Mutating a nanobody against a T9SS sorting domain

The target was a T9SS type A sorting domain-containing protein from Bacteroidales, and the sequence used may represent just one domain. The binding site lay on its strands and a loop, mixing positively charged side chains with hydrophobic ones.

Target sequence: MKHILLTSALSLIALLSSASTTGVPESGWESVKSDVQDTRMVVKEPEIEIRTAPLLIVVSTSQQVRIKIFSILGRLVSDATLQPGTSRLSLDSHGVYIVKAGTLTCKVAI

Starting nanobody: QVQLVESGGGLVQPGRSLRLSCAASGYIDDDDMMAWYRQAPGKQRELVASIIPGLPPEYADSVKGRFTISRDNGKNTVYLQMNSLKPEDTAVYYCNVNGDEYWGQGTQVTVSS

Structure prediction before any mutation:
């Protein structure tokens, strides 16, 4: 019942310290070639789509775009420039996040 | 690194109002999130209010309806209007950008009868 929760911080640090393994910038975003299944559409615009799944944010963009992700408490979680295509970011905590992509700002629940 | 200077604190009686200001020197992006935190003696620093362009502001439950955050992007300034102040609002108030670990000196707010 107790003490199972102590290891989450160590896993988070390891993920943040990992080098990009798929050519994605050090921010933890990964480029993907195929559709990411079982996602919920949050934003659908001609230039950008934002989708979510548990612990996951997926961005498809037709142009280079700077993405900032904030926790609901205001902590900057990610700041990256995404290339045209589809990219995904895995997060380690469920919750509400704020996504700012260019002039677009939205809340997402993951 | 952005420098943040808080001002507007003071000693006031319960029920009164104060308006805090935070002036930023250096570059702050229009899409950056700005926030007010507070720290009472012996307590951890806690979020009071936050604002990012394009969304409604967020507030701690203890201040909803009494406090209003606003941002003047033209002057890189964020404000906290604090109405109906209570003794439990006594704290040092800090502004912050993007949840950065850098903190200024803050401004003391003391609410006592």
């Amino acid at each position: 019942m107790k003490h199972i929760l102590l290891t989450s911080a160590l896993s988070l640090i390891a993920l943040l310290s990992s080098a990009s393994t798929t050519g994605v910038p050090e921010s933890g975003w990964e480029s993907v070639k195929s559709d990411v299944q079982d996602t919920r559409m949050v934003v659908k615009e001609p230039e950008i789509e934002i989708r979510t799944a548990p612990l996951l944010i997926v961005v498809s963009t037709s142009q280079q775009v700077r993405i900032k992700i904030f926790s609901i408490l205001g902590r900057l979680v990610s700041d990256a420039t995404l290339q045209p295509g589809t990219s995904r970011l895995s997060l380690d905590s469920h919750g509400v996040y704020i996504v700012k992509a260019g002039t677009l700002t939205c809340k997402v629940a993951i | 690194q952005v420098q943040l200077v808080e001002s507007g604190g003071g000693l006031v009686q319960p029920g009164r109002s104060l308006r805090l200001s935070c002036a930023a020197s250096g570059y702050i992006d229009d899409d950056d999130m700005m926030a007010w935190y507070r720290q009472a003696p012996g307590k951890q620093r806690e979020l009071v209010a936050s604002i990012i362009p394009g969304l409604p502001p967020e507030y701690a439950d203890s201040v909803k309806g009494r406090f209003t955050i606003s941002r003047d992007n033209g002057k890189n300034t964020v404000y906290l209007q604090m109405n109906s102040l209570k003794p439990e609002d006594t704290a040092v108030y800090y502004c912050n950008v993007n949840g950065d670990e850098y903190w200024g000196q803050g401004t003391q707010v003391t609410v006592s009868s």

Residues are numbered sequentially along each chain, not by an antibody scheme. Every structure and binding outcome here was computed rather than measured.

In the starting model, the nanobody's CDR1 loop paired Asp29 and Asp32 with the target's Lys68, and Asp29 also reached Arg66. Its CDR2 lay against the target's Phe70, Ile98, Lys100, Thr105 and Lys107, while CDR3 met the target loop from Leu73 to Leu76. This design was the first baseline, the running best on which each round was built and against which it was judged.

Round 1 made the CDR3 mutation N98L, which ranked lower. Asn98 had packed against the target's Phe70 and Leu76 and formed a backbone hydrogen bond with Leu76. Leucine might seem suited to such oily neighbors, but the variant could not be placed reliably on the target, and it was dropped.

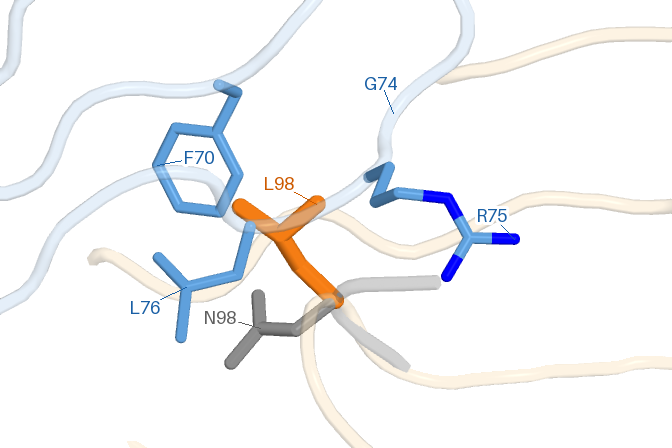
N98L overlaid on the earlier pose, with the old side chain gray, the new one orange and target residues, including Phe70 and Leu76, blue. These views use one predicted model apiece and draw its polar contacts as dashes; the text goes by what most predictions agree on, which may be fewer bonds.

Round 2 combined P53I and G54M in CDR2 with G99A in CDR3 and ranked far lower. The nanobody's Pro53 and Gly99 had made backbone hydrogen bonds to the target's Thr105 and Gly74, respectively, while Gly54 only grazed Thr105. No dependable complex emerged, and no single mutation could be blamed.

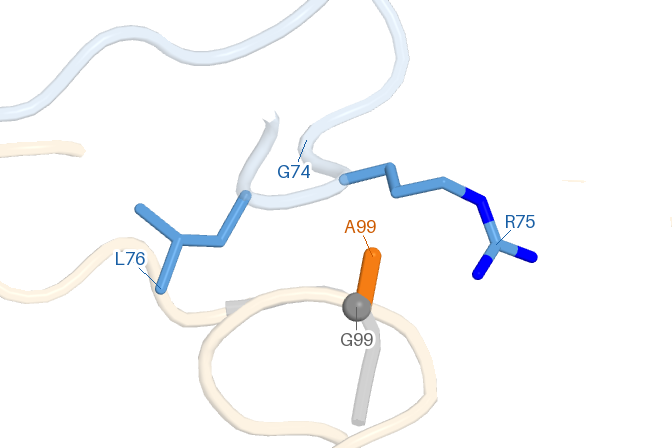
G99A overlaid on the earlier pose near target Gly74, Arg75 and Leu76.

In round 3, D31Y in CDR1 was predicted to boost binding. Asp31 had rested against the target's Lys68 and Lys100. The larger tyrosine kept those contacts and reached Arg66 and Gly102, hydrogen bonding to their backbones, while the nanobody's Asp30 gained a backbone hydrogen bond to Lys100. These gains apparently outweighed the loss of the Asp29 salt bridge to Lys68 and of nanobody Ile52's contact with target Ile98. This became the baseline.

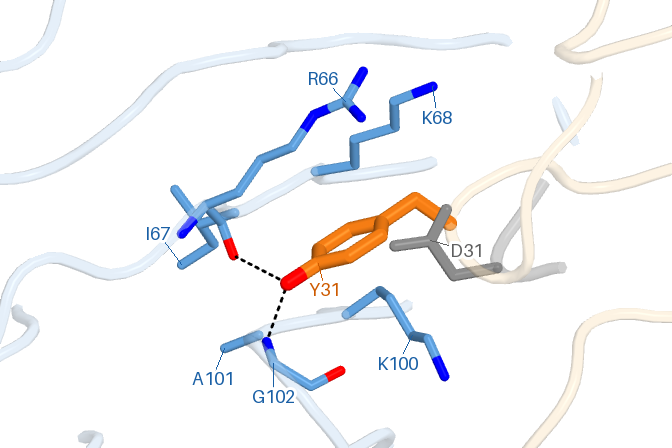
D31Y with target Arg66, Lys68, Lys100 and Gly102.

Round 4 tried M33H in CDR1, and it ranked far lower. Methionine had lain against the target's Phe70 and Gly74. With the stiffer, more polar histidine, the model settled on no trustworthy pose, so Met33 stayed.

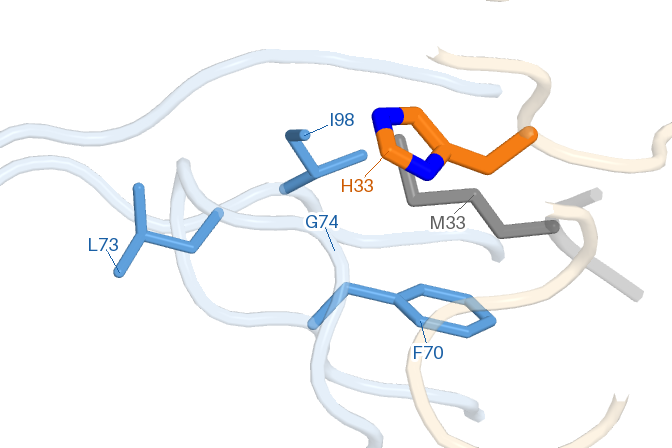
M33H beside target Phe70 and Gly74.

N98S, in round 5, was predicted to be strongly deleterious. In this baseline Asn98 touched the target's Phe70 and retained its backbone bond to Leu76. Serine is polar like asparagine but shorter, and it left the binding pose uncertain, suggesting that polarity alone was insufficient.

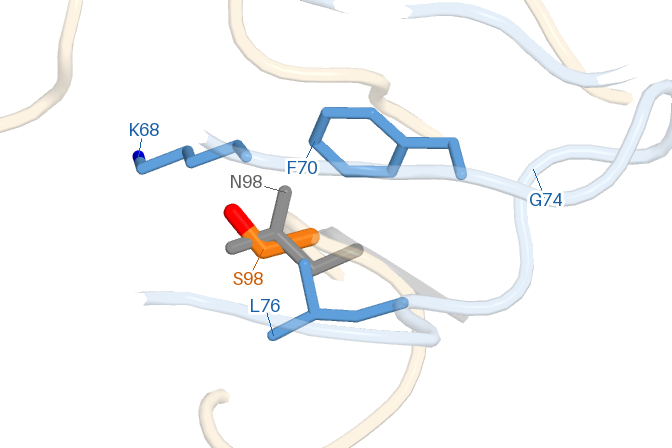
N98S near target Phe70 and Leu76.

Round 6 brought together Y31D, P53S and G99Q and ranked higher. The restored Asp31 gave up tyrosine's wider reach but formed a salt bridge with the target's Lys100. Ser53 kept proline's backbone bonds to Lys100 and Thr105 and added a hydrogen bond to Lys100. Gln99 traded glycine's backbone bond to Gly74 for packing against the target's Leu73 and Arg75.

Elsewhere, the contacts of Asp29 and Ile52 lost in round 3 returned. The nanobody's Asp30 lost its bond to Lys100, its Met33 lost Phe70, and its framework Tyr37 lost a hydrogen bond to the Leu73 backbone. Better polar partners for Lys100 may have helped, but the mutations could not be credited separately. All three entered the baseline.

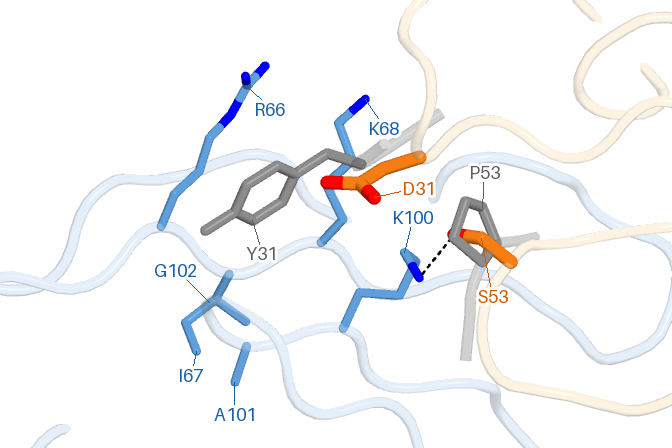
Y31D and P53S with target Arg66, Lys68 and Lys100.

Round 7 returned to M33H, which was predicted to be beneficial. Met33 had been left touching only the target's Gly74, whereas histidine contacted Phe70 too, plausibly because its flat ring suited that aromatic neighbor. The same mutation had ranked far lower in round 4, so its value depended on the surrounding sequence. His33 was carried forward.

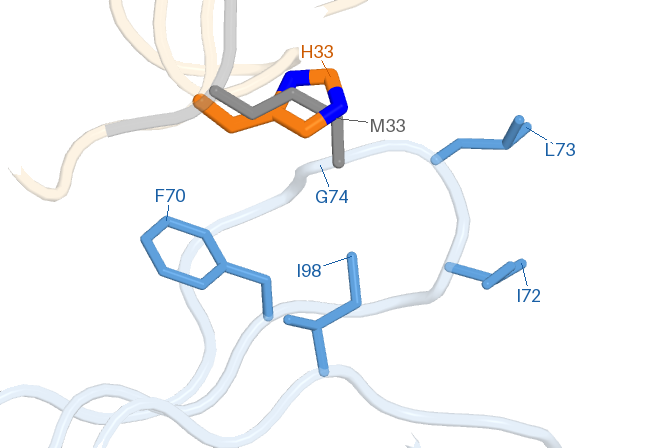
M33H with target Phe70, Leu73 and Gly74.

Round 8 introduced I52Y, N98Y and Q99M, and the design ranked far lower. The nanobody's Ile52 had nestled against the target's Phe70, Ile98 and Lys100, its Asn98 against Leu76, and its Gln99 against Leu73 and Arg75. The tyrosines may have crowded the interface, but without a reliable pose this remained a guess.

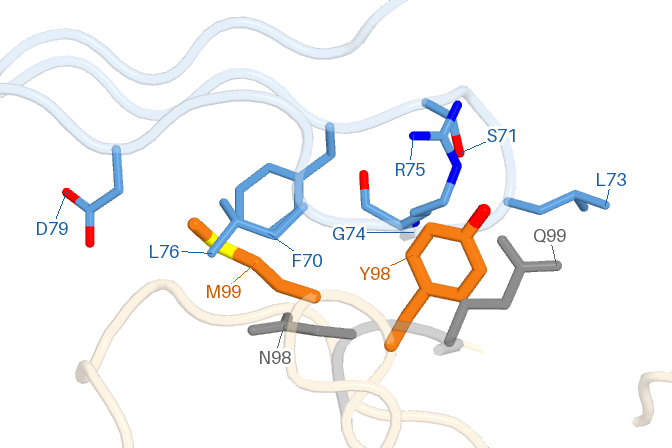
Q99M and N98Y overlaid on the earlier pose near target Leu73, Arg75 and Leu76.

In round 9, S53W was predicted to diminish binding. Tryptophan preserved the backbone bonds to the target's Lys100 and Thr105 but lacked serine's additional hydrogen bond to Lys100. A small hydroxyl group therefore seemed more useful here than a large ring, and Ser53 stayed.

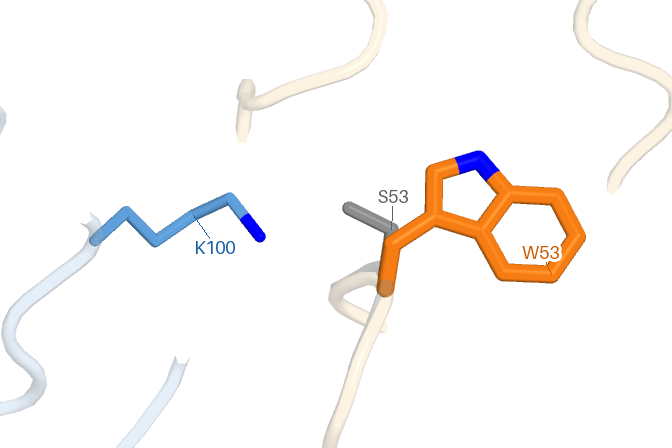
S53W beside target Lys100.

Round 10 changed CDR2 with I52M, S53R and E58L and ranked lower. Met52 touched the same target residues as isoleucine. Arg53 kept only the backbone bond to the target's Lys100 and placed a positive charge near it, while Leu58 forfeited glutamate's salt bridge to Lys107 and found no lasting partner. Either electrostatic change could have contributed.

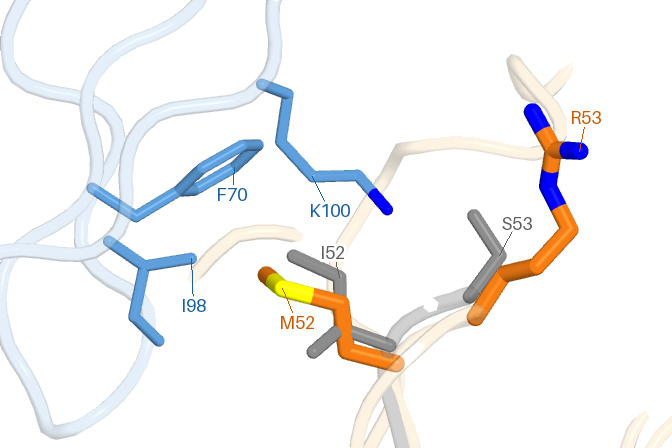
I52M and S53R with target Phe70, Ile98 and Lys100.

H33L followed in round 11 and ranked far lower. Like histidine, leucine touched the target's Phe70 and Gly74, and the nanobody's Tyr37 even regained its bond to the Leu73 backbone. The contacts did not explain the drop.

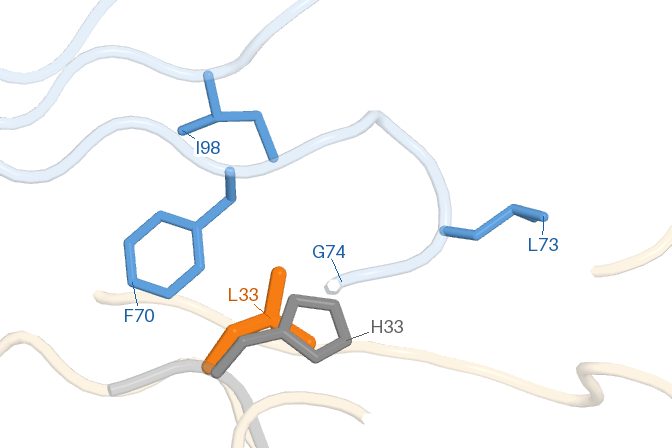
H33L with target Phe70, Leu73 and Gly74.

Round 12 combined E58W, N98L and D100W, which together were predicted to diminish binding sharply. The nanobody's Glu58 and Asp100 had formed salt bridges with the target's Lys107 and Arg75, respectively, and Asn98 had touched Leu76. No convincing pose was found. Removing acids from a basic site was a plausible cause, though N98L had already ranked lower alone.

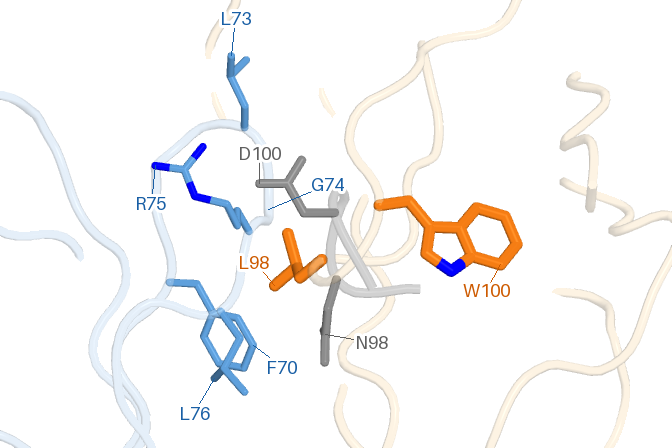
N98L and D100W near target Arg75 and Leu76.

Round 13 made N98G, which ranked far lower and left the complex poorly defined. Glycine removed the side chain of a residue that had packed against the target's Leu76, and it may have loosened CDR3. With leucine and serine also disfavored, asparagine's particular shape and hydrogen bonding possibly supported the loop.

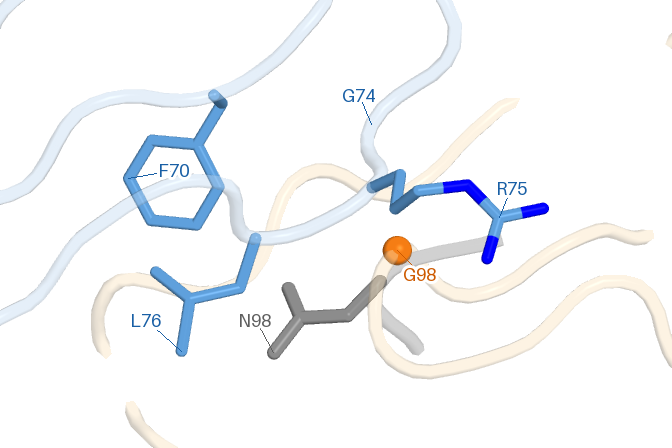
N98G near target Phe70 and Leu76.

In round 14, H33N was predicted to be strongly deleterious. Asparagine can mimic some of histidine's hydrogen bonding, and it still touched the target's Phe70 and Gly74. It has no ring, however, which may have worsened the fit.

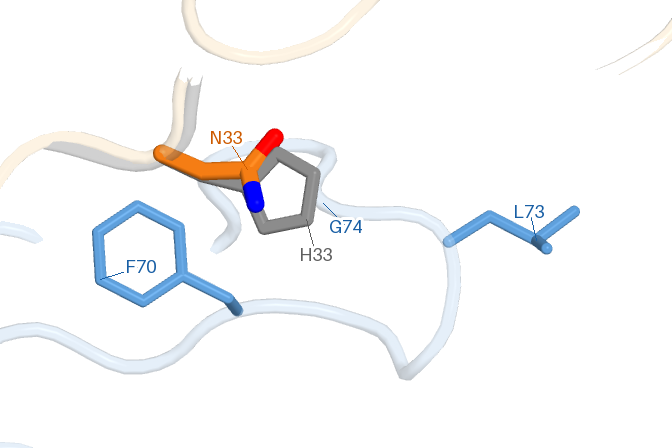
H33N beside target Phe70 and Gly74.

Round 15 tested I52F, and it ranked far lower. Phenylalanine met the target's Phe70, Ile98 and Lys100 just as isoleucine had, so no contact was lost to account for the result. A broad, rigid ring may have fitted this space less well than a compact branched chain.

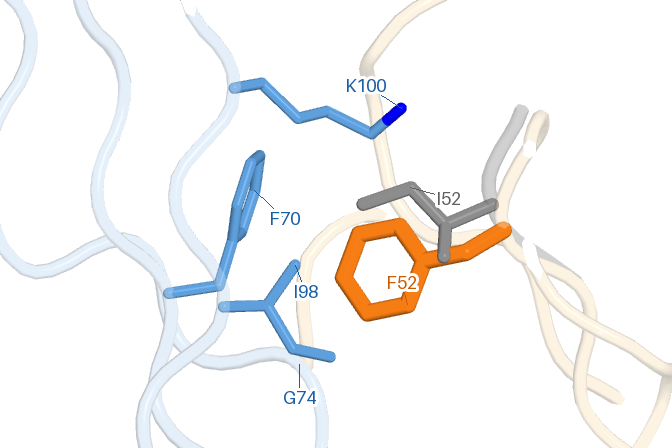
I52F with target Phe70, Ile98 and Lys100.

D31R, N98D and D100G made up round 16 and ranked far lower. They removed the acids paired with the target's Lys100 and Arg75, put a positive charge at nanobody position 31, and replaced the asparagine beside target Leu76. Charge mismatch was plausible, but the pose was too uncertain to separate the effects.

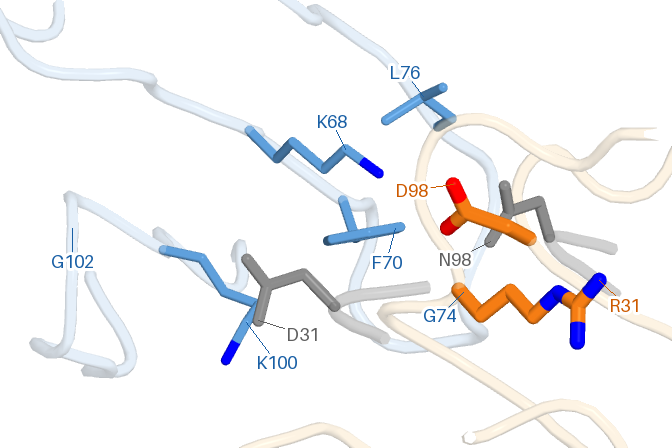
N98D and D31R overlaid on the earlier pose near target Lys68, Leu76 and Lys100.

Round 17 made H33S, which was predicted to diminish binding greatly. Serine still touched the target's Phe70 and Gly74, but the nanobody's Ser53 lost its backbone bond to Thr105. Since leucine and asparagine had also kept the local contacts and fallen, histidine's ring probably offered a fit that mere contact did not.

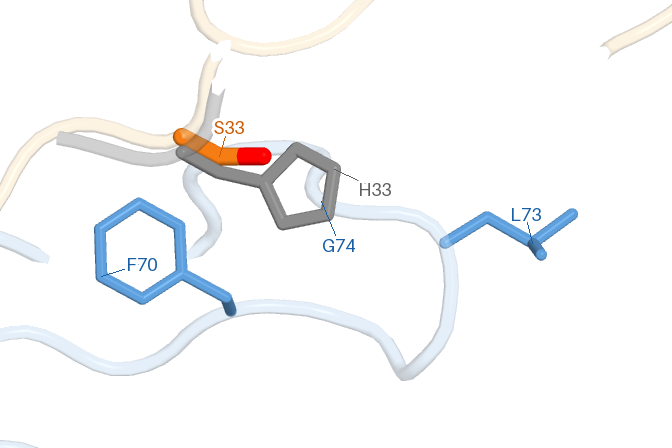
H33S beside target Phe70 and Gly74.

The best design overall was the baseline from round 7, carrying M33H, P53S and G99Q, with position 31 back at aspartate. It ranked far higher than the start, and its interface was modeled with confidence.

Final nanobody: QVQLVESGGGLVQPGRSLRLSCAASGYIDDDDHMAWYRQAPGKQRELVASIISGLPPEYADSVKGRFTISRDNGKNTVYLQMNSLKPEDTAVYYCNVNQDEYWGQGTQVTVSS

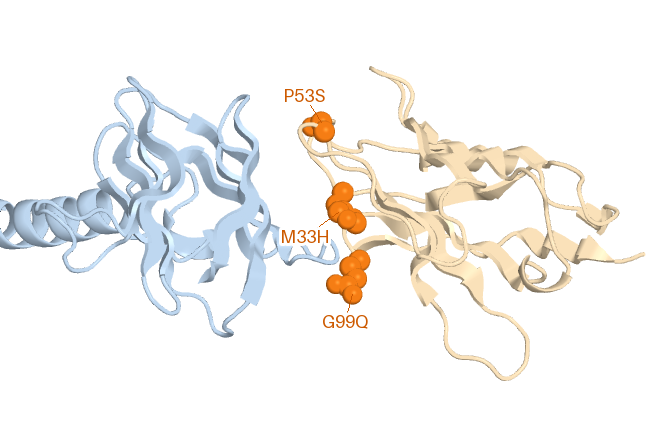
The whole final complex, with the target pale blue, the nanobody pale orange and side chains that differ from the start as orange spheres.

The predictions favored a binder that met this target's positive charges with acids: Asp29 at Arg66 and Lys68, Asp32 at Lys68, Asp31 at Lys100, Glu58 at Lys107 and Asp100 at Arg75. That preference was inferred from contacts and combined mutations, and tyrosine at position 31 ranked higher in the starting background. A small hydrogen-bonding serine suited binder position 53, beside target Lys100.

Across the hydrophobic patch formed by the target's Phe70 and Ile98, the models favored a compact Ile52 and, once the round 6 mutations were present, His33. The binder's Leu55, never varied, also covered Ile98. Along the target loop they favored retaining Asn98 at Leu76, with Gln99 lying against Leu73 and Arg75. The changes they disfavored were replacing Asn98 or the established His33, putting large aromatics at 52 or 53, and combinations that stripped acids or set arginine near the target's Lys100.